# Redesigning a minibinder for a DUF2507 protein

The target is a DUF2507 domain-containing protein from Bacillales.

Target sequence: MSTVKLSQWEMMLLETARANGFVDEEIIHKLRTDNRQAFADVEGGRYDFSDLFELAQQDPFTLETAIREGYQIKFTTINGVKFLLNKRFGLTAETDYQVQETALDQIRLTDDALAAVHSTLSPNWRIIELEKQPVQKETIVRIELAQ

Starting binder: MSDEELLRALRIVAEYVLREGRGPRGLSPGAVLRRIERGEAPEEVREAYRRLREEVRRNPEEFNRRSFILTRRYFSAEQSEAISFVLMYLYGDL

Every structure and binding outcome here is a computed prediction, not a measurement.

## 1. F68H/Y89R

True or false: the F68H/Y89R variant and the starting design are predicted to bind about equally?

Result: False; the variant is predicted to bind better and becomes the working design.

On binder helix 4, His68 gives up phenylalanine's contact with target Val99 but hydrogen-bonds to the backbone of target Gln100 and Glu101. On helix 5, Arg89 rests against target Trp9, as tyrosine did, and adds a salt bridge to target Asp51. Both supply polar partners, and either could explain the gain.

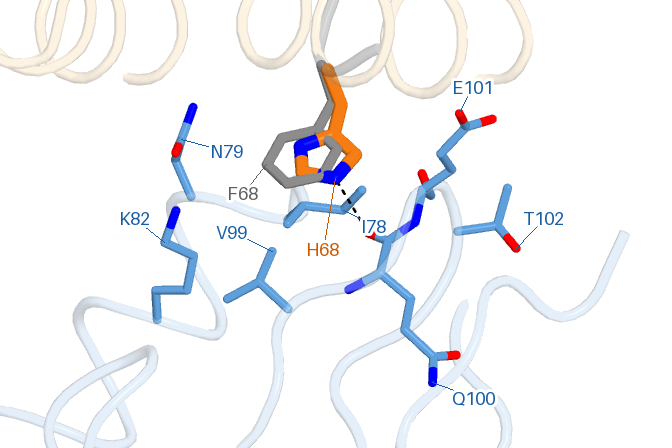
F68H near target Ile78, Val99, Gln100 and Glu101, with the old side chain gray, the new one orange and target residues blue. Each close-up shows one of several predicted models, with close polar atoms joined by dashes; the text follows the consensus of the predictions, so the two can differ.

## 2. A31R/R34Y/P60R

After A31R/R34Y/P60R, how well should the binder bind?

Result: Probably far less well than before.

On helix 2, Arg31 gains a salt bridge to target Asp48, but replacing Arg34 removes three, to target Asp48, Asp51 and Glu54. Tyr34's hydrogen bonds and packing may be poor compensation beside so acidic a patch. Arg60, on helix 4, keeps proline's contact with target Phe75.

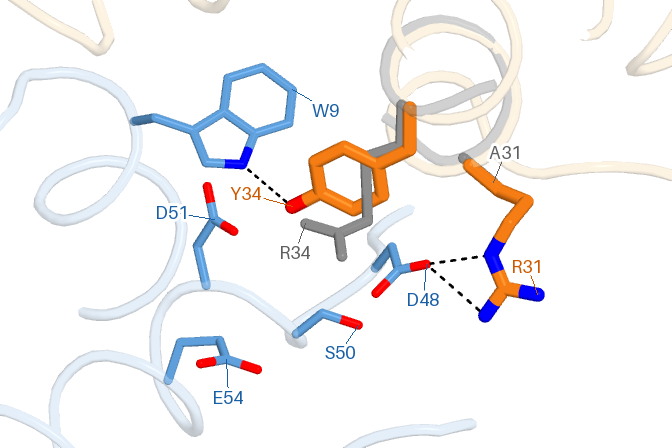
R34Y and A31R beside target Trp9, Asp48, Asp51 and Glu54.

## 3. R72K/E81M/S84N

Where do the predictions place R72K/E81M/S84N: stronger binder, weaker binder or no change?

Result: A much weaker binder.

Arg72, on helix 4, pairs with target Glu94 and hydrogen-bonds to the backbone of target Val99; the shorter lysine only grazes them. On helix 5, Met81 loses glutamate's salt bridge to target Arg46, while Asn84 adds a hydrogen bond to target Asn79. The losses apparently outweigh that addition.

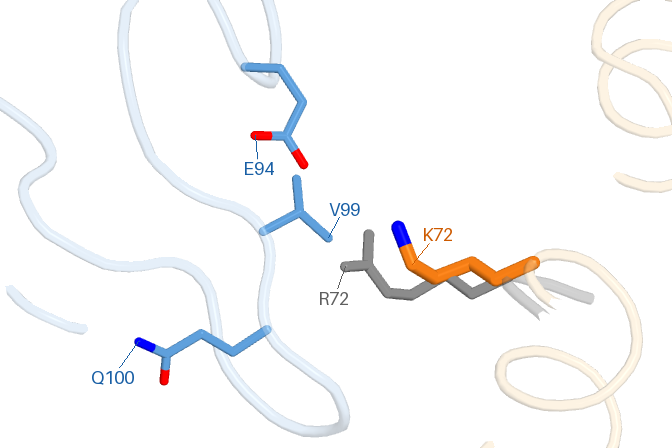
R72K with target Glu94, Val99 and Gln100.

## 4. N64Q/H68K/F85A

Would N64Q/H68K/F85A improve the binder?

Result: Probably not; it looks far worse.

No reliable binding pose emerges, so only the old contacts offer clues. Binder Asn64 and His68 hydrogen-bond to target backbone, which demands precise reach. Phe85, on helix 5, nestles among target Trp9, Met12, Arg46, Tyr47 and Phe83, a space alanine is too small to fill.

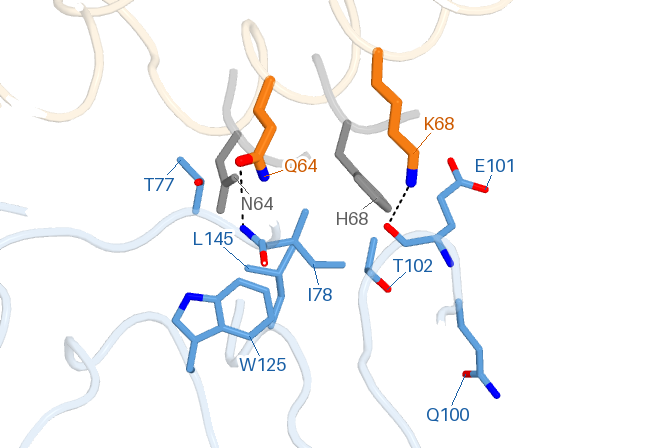
N64Q and H68K near target Thr77, Ile78, Gln100 and Glu101.

## 5. E81L/F85L/R89K

What is E81L/F85L/R89K predicted to do to binding?

Result: Binding becomes much weaker.

Binder Lys89 preserves arginine's contacts, but Leu81 cannot form the salt bridge to target Arg46. Leu85 reaches only target Trp9 and Tyr47, and binder Met88 also slips off that tryptophan. Leucine may be too small to replace the aromatic ring.

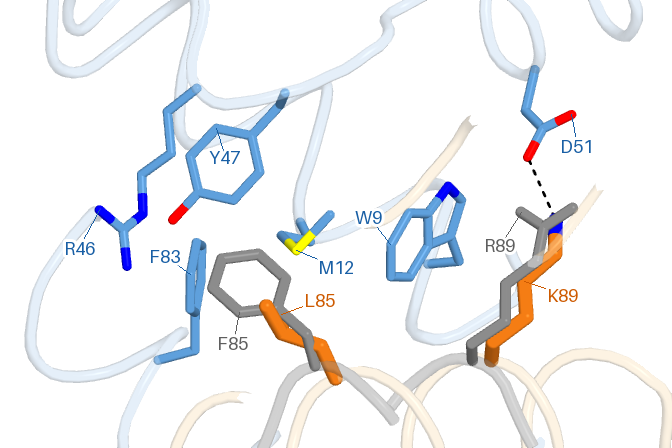
F85L and R89K among target Trp9, Met12, Tyr47 and Asp51.

## 6. S28E/E61V/H68F

True or false: S28E/E61V/H68F leaves predicted binding about the same?

Result: False; the variant is expected to bind far worse.

Restoring binder Phe68 sacrifices histidine's backbone hydrogen bonds, and nearby Arg72 loses its salt bridge to target Glu94. Glu28, in a binder loop, loses serine's contact with target Tyr47, while Val61 on helix 4 no longer reaches target Asn124. The result fits a preference for His68 without isolating it.

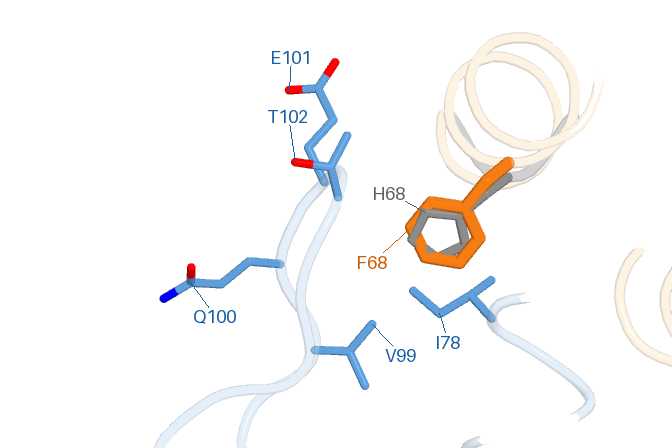
H68F beside target Ile78, Val99, Gln100 and Glu101.

## 7. E61R/F63L/G92R

How well should the binder bind after E61R/F63L/G92R?

Result: Probably better than before, and this becomes the working design.

On helix 5, Arg92 lies against target Trp9, whereas glycine merely brushes target Ser7. Binder Arg61 keeps glutamate's contacts with target Phe75 and Asn124, and position 63 makes no lasting contact either way. Extra packing and positive charge may suit this acidic target, even though binder Arg34 loses its bridge to target Asp48 and His68 loses one backbone hydrogen bond.

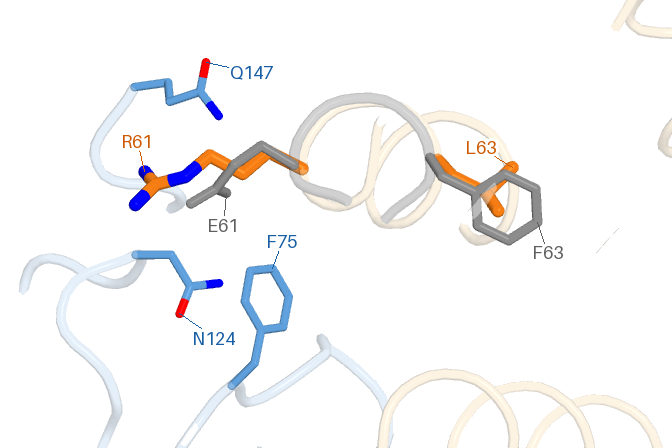
E61R and F63L, with target Phe75, Asn124 and Gln147.

## 8. A31L/R89H

Is A31L/R89H predicted to give a stronger binder, a weaker one or no change?

Result: A weaker binder.

Binder Leu31, like alanine, hardly meets target Asp48. His89 still touches target Trp9 but loses the salt bridge to target Asp51. Histidine is shorter than arginine and mostly uncharged, making that loss the likelier cause.

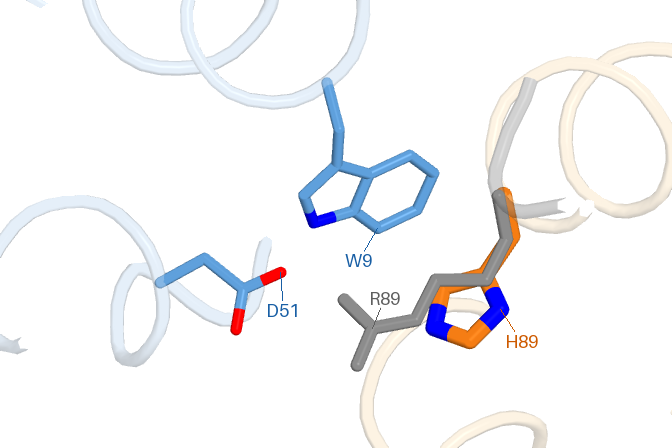
R89H with target Trp9 and Asp51.

## 9. R89L/Y91M

Would R89L/Y91M make a better binder?

Result: Probably not; it looks much worse.

The model cannot place this variant with confidence. Binder Leu89 has no charge to offer target Asp51, and Met91 removes the helix 5 ring that sits against target Phe75 and Thr77. Either could undermine the fit.

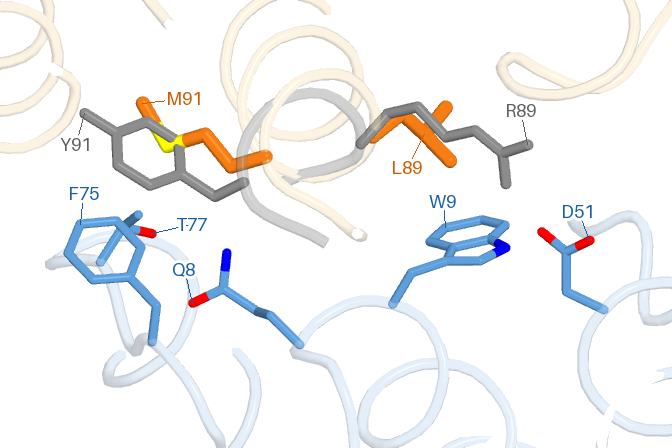
Y91M and R89L near target Trp9, Asp51, Phe75 and Thr77.

## 10. G30D/R34T/R65Q

How does G30D/R34T/R65Q affect predicted binding?

Result: Binding becomes far weaker.

The pose is too uncertain to read. On helix 2, Asp30 would bring negative charge near target Asp48, while Thr34 cannot supply arginine's salt bridges to target Asp51 and Glu54. On helix 4, Gln65 replaces an arginine resting on target Thr102 and Leu145. All three make the binder more negative, plausibly a poor match here.

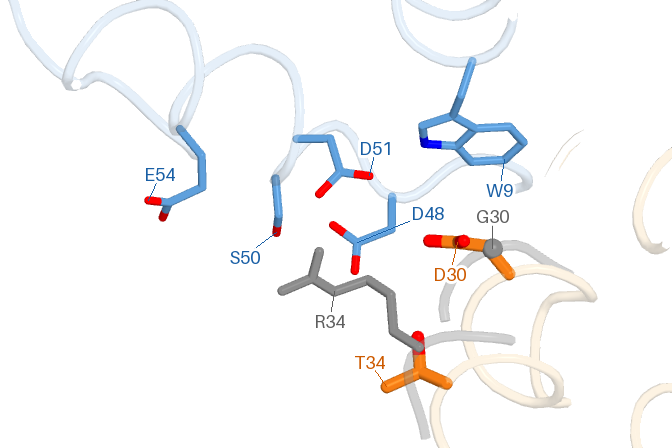
G30D and R34T near target Asp48, Asp51 and Glu54.

## 11. R61N/E81L

True or false: the R61N/E81L variant and the working design are predicted to bind about equally?

Result: True, and the working design stays as it is.

Binder Asn61 keeps target Phe75 but loses target Asn124, and Leu81 abandons the salt bridge to target Arg46. Both contacts seem dispensable, unless the replacements offset each other. That makes F85L a stronger suspect in trial 5.

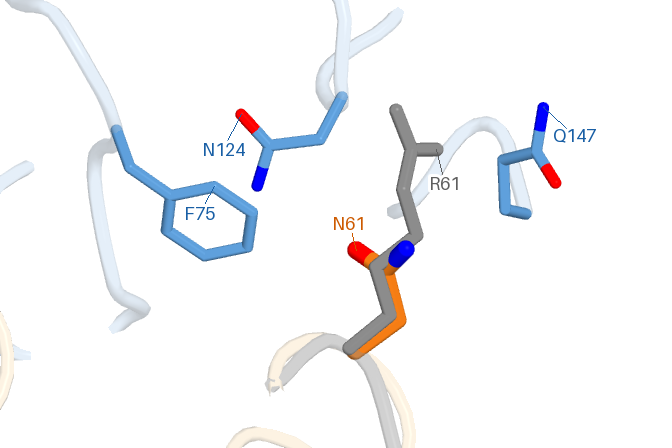
R61N with target Phe75, Asn124 and Gln147.

## 12. H68V/R92Y

With H68V/R92Y, how well should the binder bind?

Result: Probably less well than before.

Binder Tyr92 reaches beyond target Trp9 to Ser7, Glu10 and Asp51, and binder Arg65 gains a salt bridge to target Glu101. But Val68 only skims target Ile78, and binder Asn64, Val68 and Arg72 all lack the earlier hydrogen bonds to target backbone. A looser helix 4 may outweigh the new contacts.

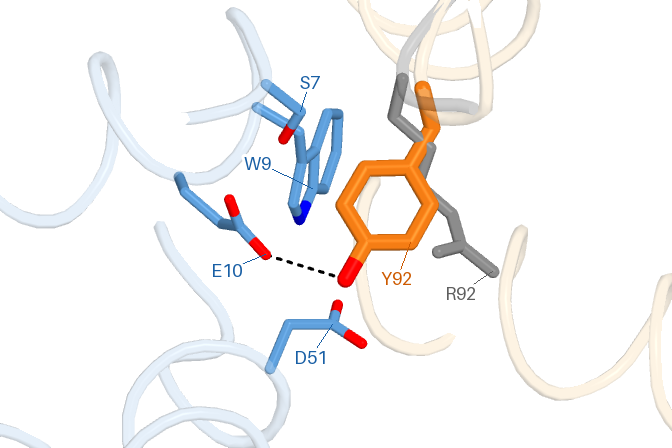
R92Y beside target Ser7, Trp9, Glu10 and Asp51.

## 13. I69V/F85R/M88E

Which prediction fits I69V/F85R/M88E: stronger, weaker or unchanged binding?

Result: Much weaker binding.

On helix 4, Val69 keeps isoleucine's contact with target Glu101, but the binder adopts a different pose. Its Phe85 and Met88 had shared the hydrophobic patch around target Trp9 and Met12. Now Arg85 meets target Ser7, and Glu88 meets target Lys74 and Phe75. The cost of burying charges probably drives the shift.

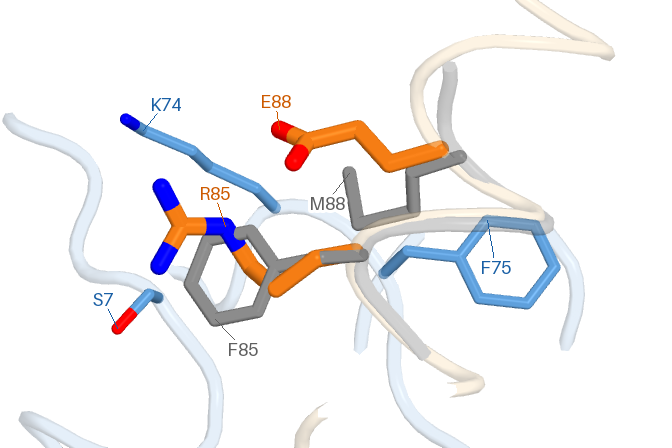
M88E and F85R with target Ser7, Lys74 and Phe75, the old binder overlaid on the new pose.

## 14. G30A/R34Q

Would G30A/R34Q help the binder?

Result: Probably not; it looks worse.

Binder Ala30 gains contact with target Trp9, but Gln34 trades salt bridges to target Asp51 and Glu54 for a hydrogen bond to target Asp48. As with tyrosine and threonine, an uncharged residue at 34 accompanies a decline, suggesting that charge matters there.

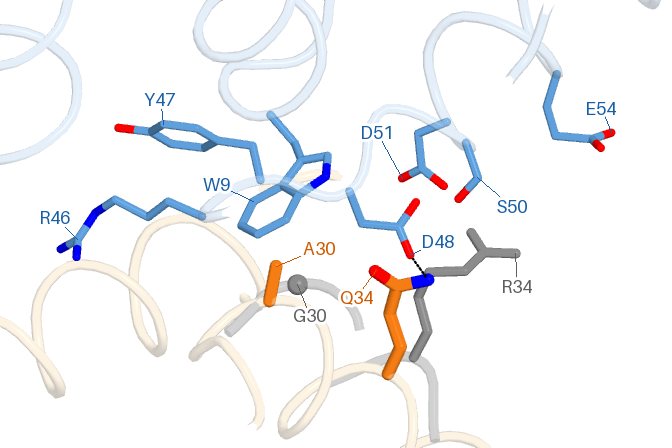
R34Q and G30A near target Trp9, Asp48, Asp51 and Glu54.

## 15. H68Q/F85R

What consequence is H68Q/F85R predicted to have for binding?

Result: Binding becomes much weaker.

No dependable pose is found. Binder Gln68 can hydrogen-bond but lacks the ring that meets target Ile78, and Arg85 again puts a charge where phenylalanine fits a largely hydrophobic patch. Their separate effects remain unknown.

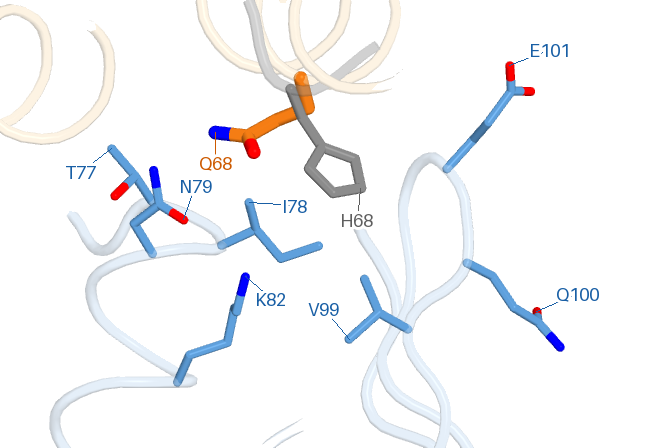
H68Q near target Ile78, Val99, Gln100 and Glu101.

## What this target wants

The best design comes from trial 7. It carries E61R/F63L/F68H/Y89R/G92R and is predicted to bind far better than the start, with a confidently modelled interface.

Final binder: MSDEELLRALRIVAEYVLREGRGPRGLSPGAVLRRIERGEAPEEVREAYRRLREEVRRNPRELNRRSHILTRRYFSAEQSEAISFVLMRLYRDL

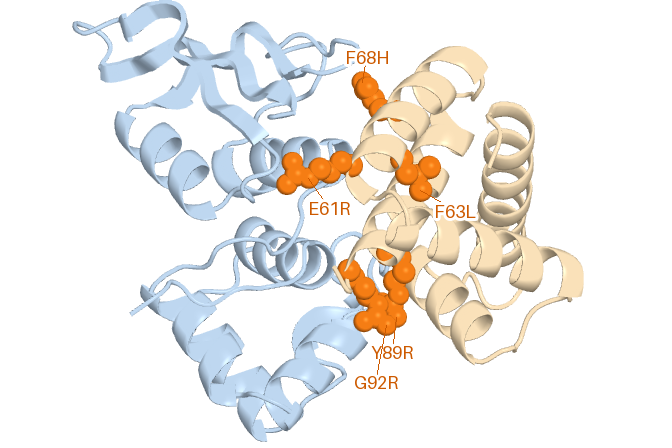
The final complex, with the target pale blue, the binder pale orange and the replaced side chains as orange spheres.

Replacements always came in groups, so single-position preferences are inferences. The predictions favor a hydrophobic center, with binder Phe85 and Met88 against target Trp9 and Met12, and aromatic Tyr91 against target Phe75. Beside it they favor long, positive side chains: binder Arg34 and Arg89 for the acidic patch around target Asp51, and perhaps Arg92 against target Trp9. Along helix 4, they favor Asn64, His68 and Arg72, which hydrogen-bond to the backbone of the target's 78 and 99–100 segments.

Binder positions 61 and 81 look more forgiving. The changes to avoid, by these predictions, are shrinking Phe85, charging positions 85 and 88, neutralizing 34 or 89, and disrupting helix 4's hydrogen bonds to the target backbone.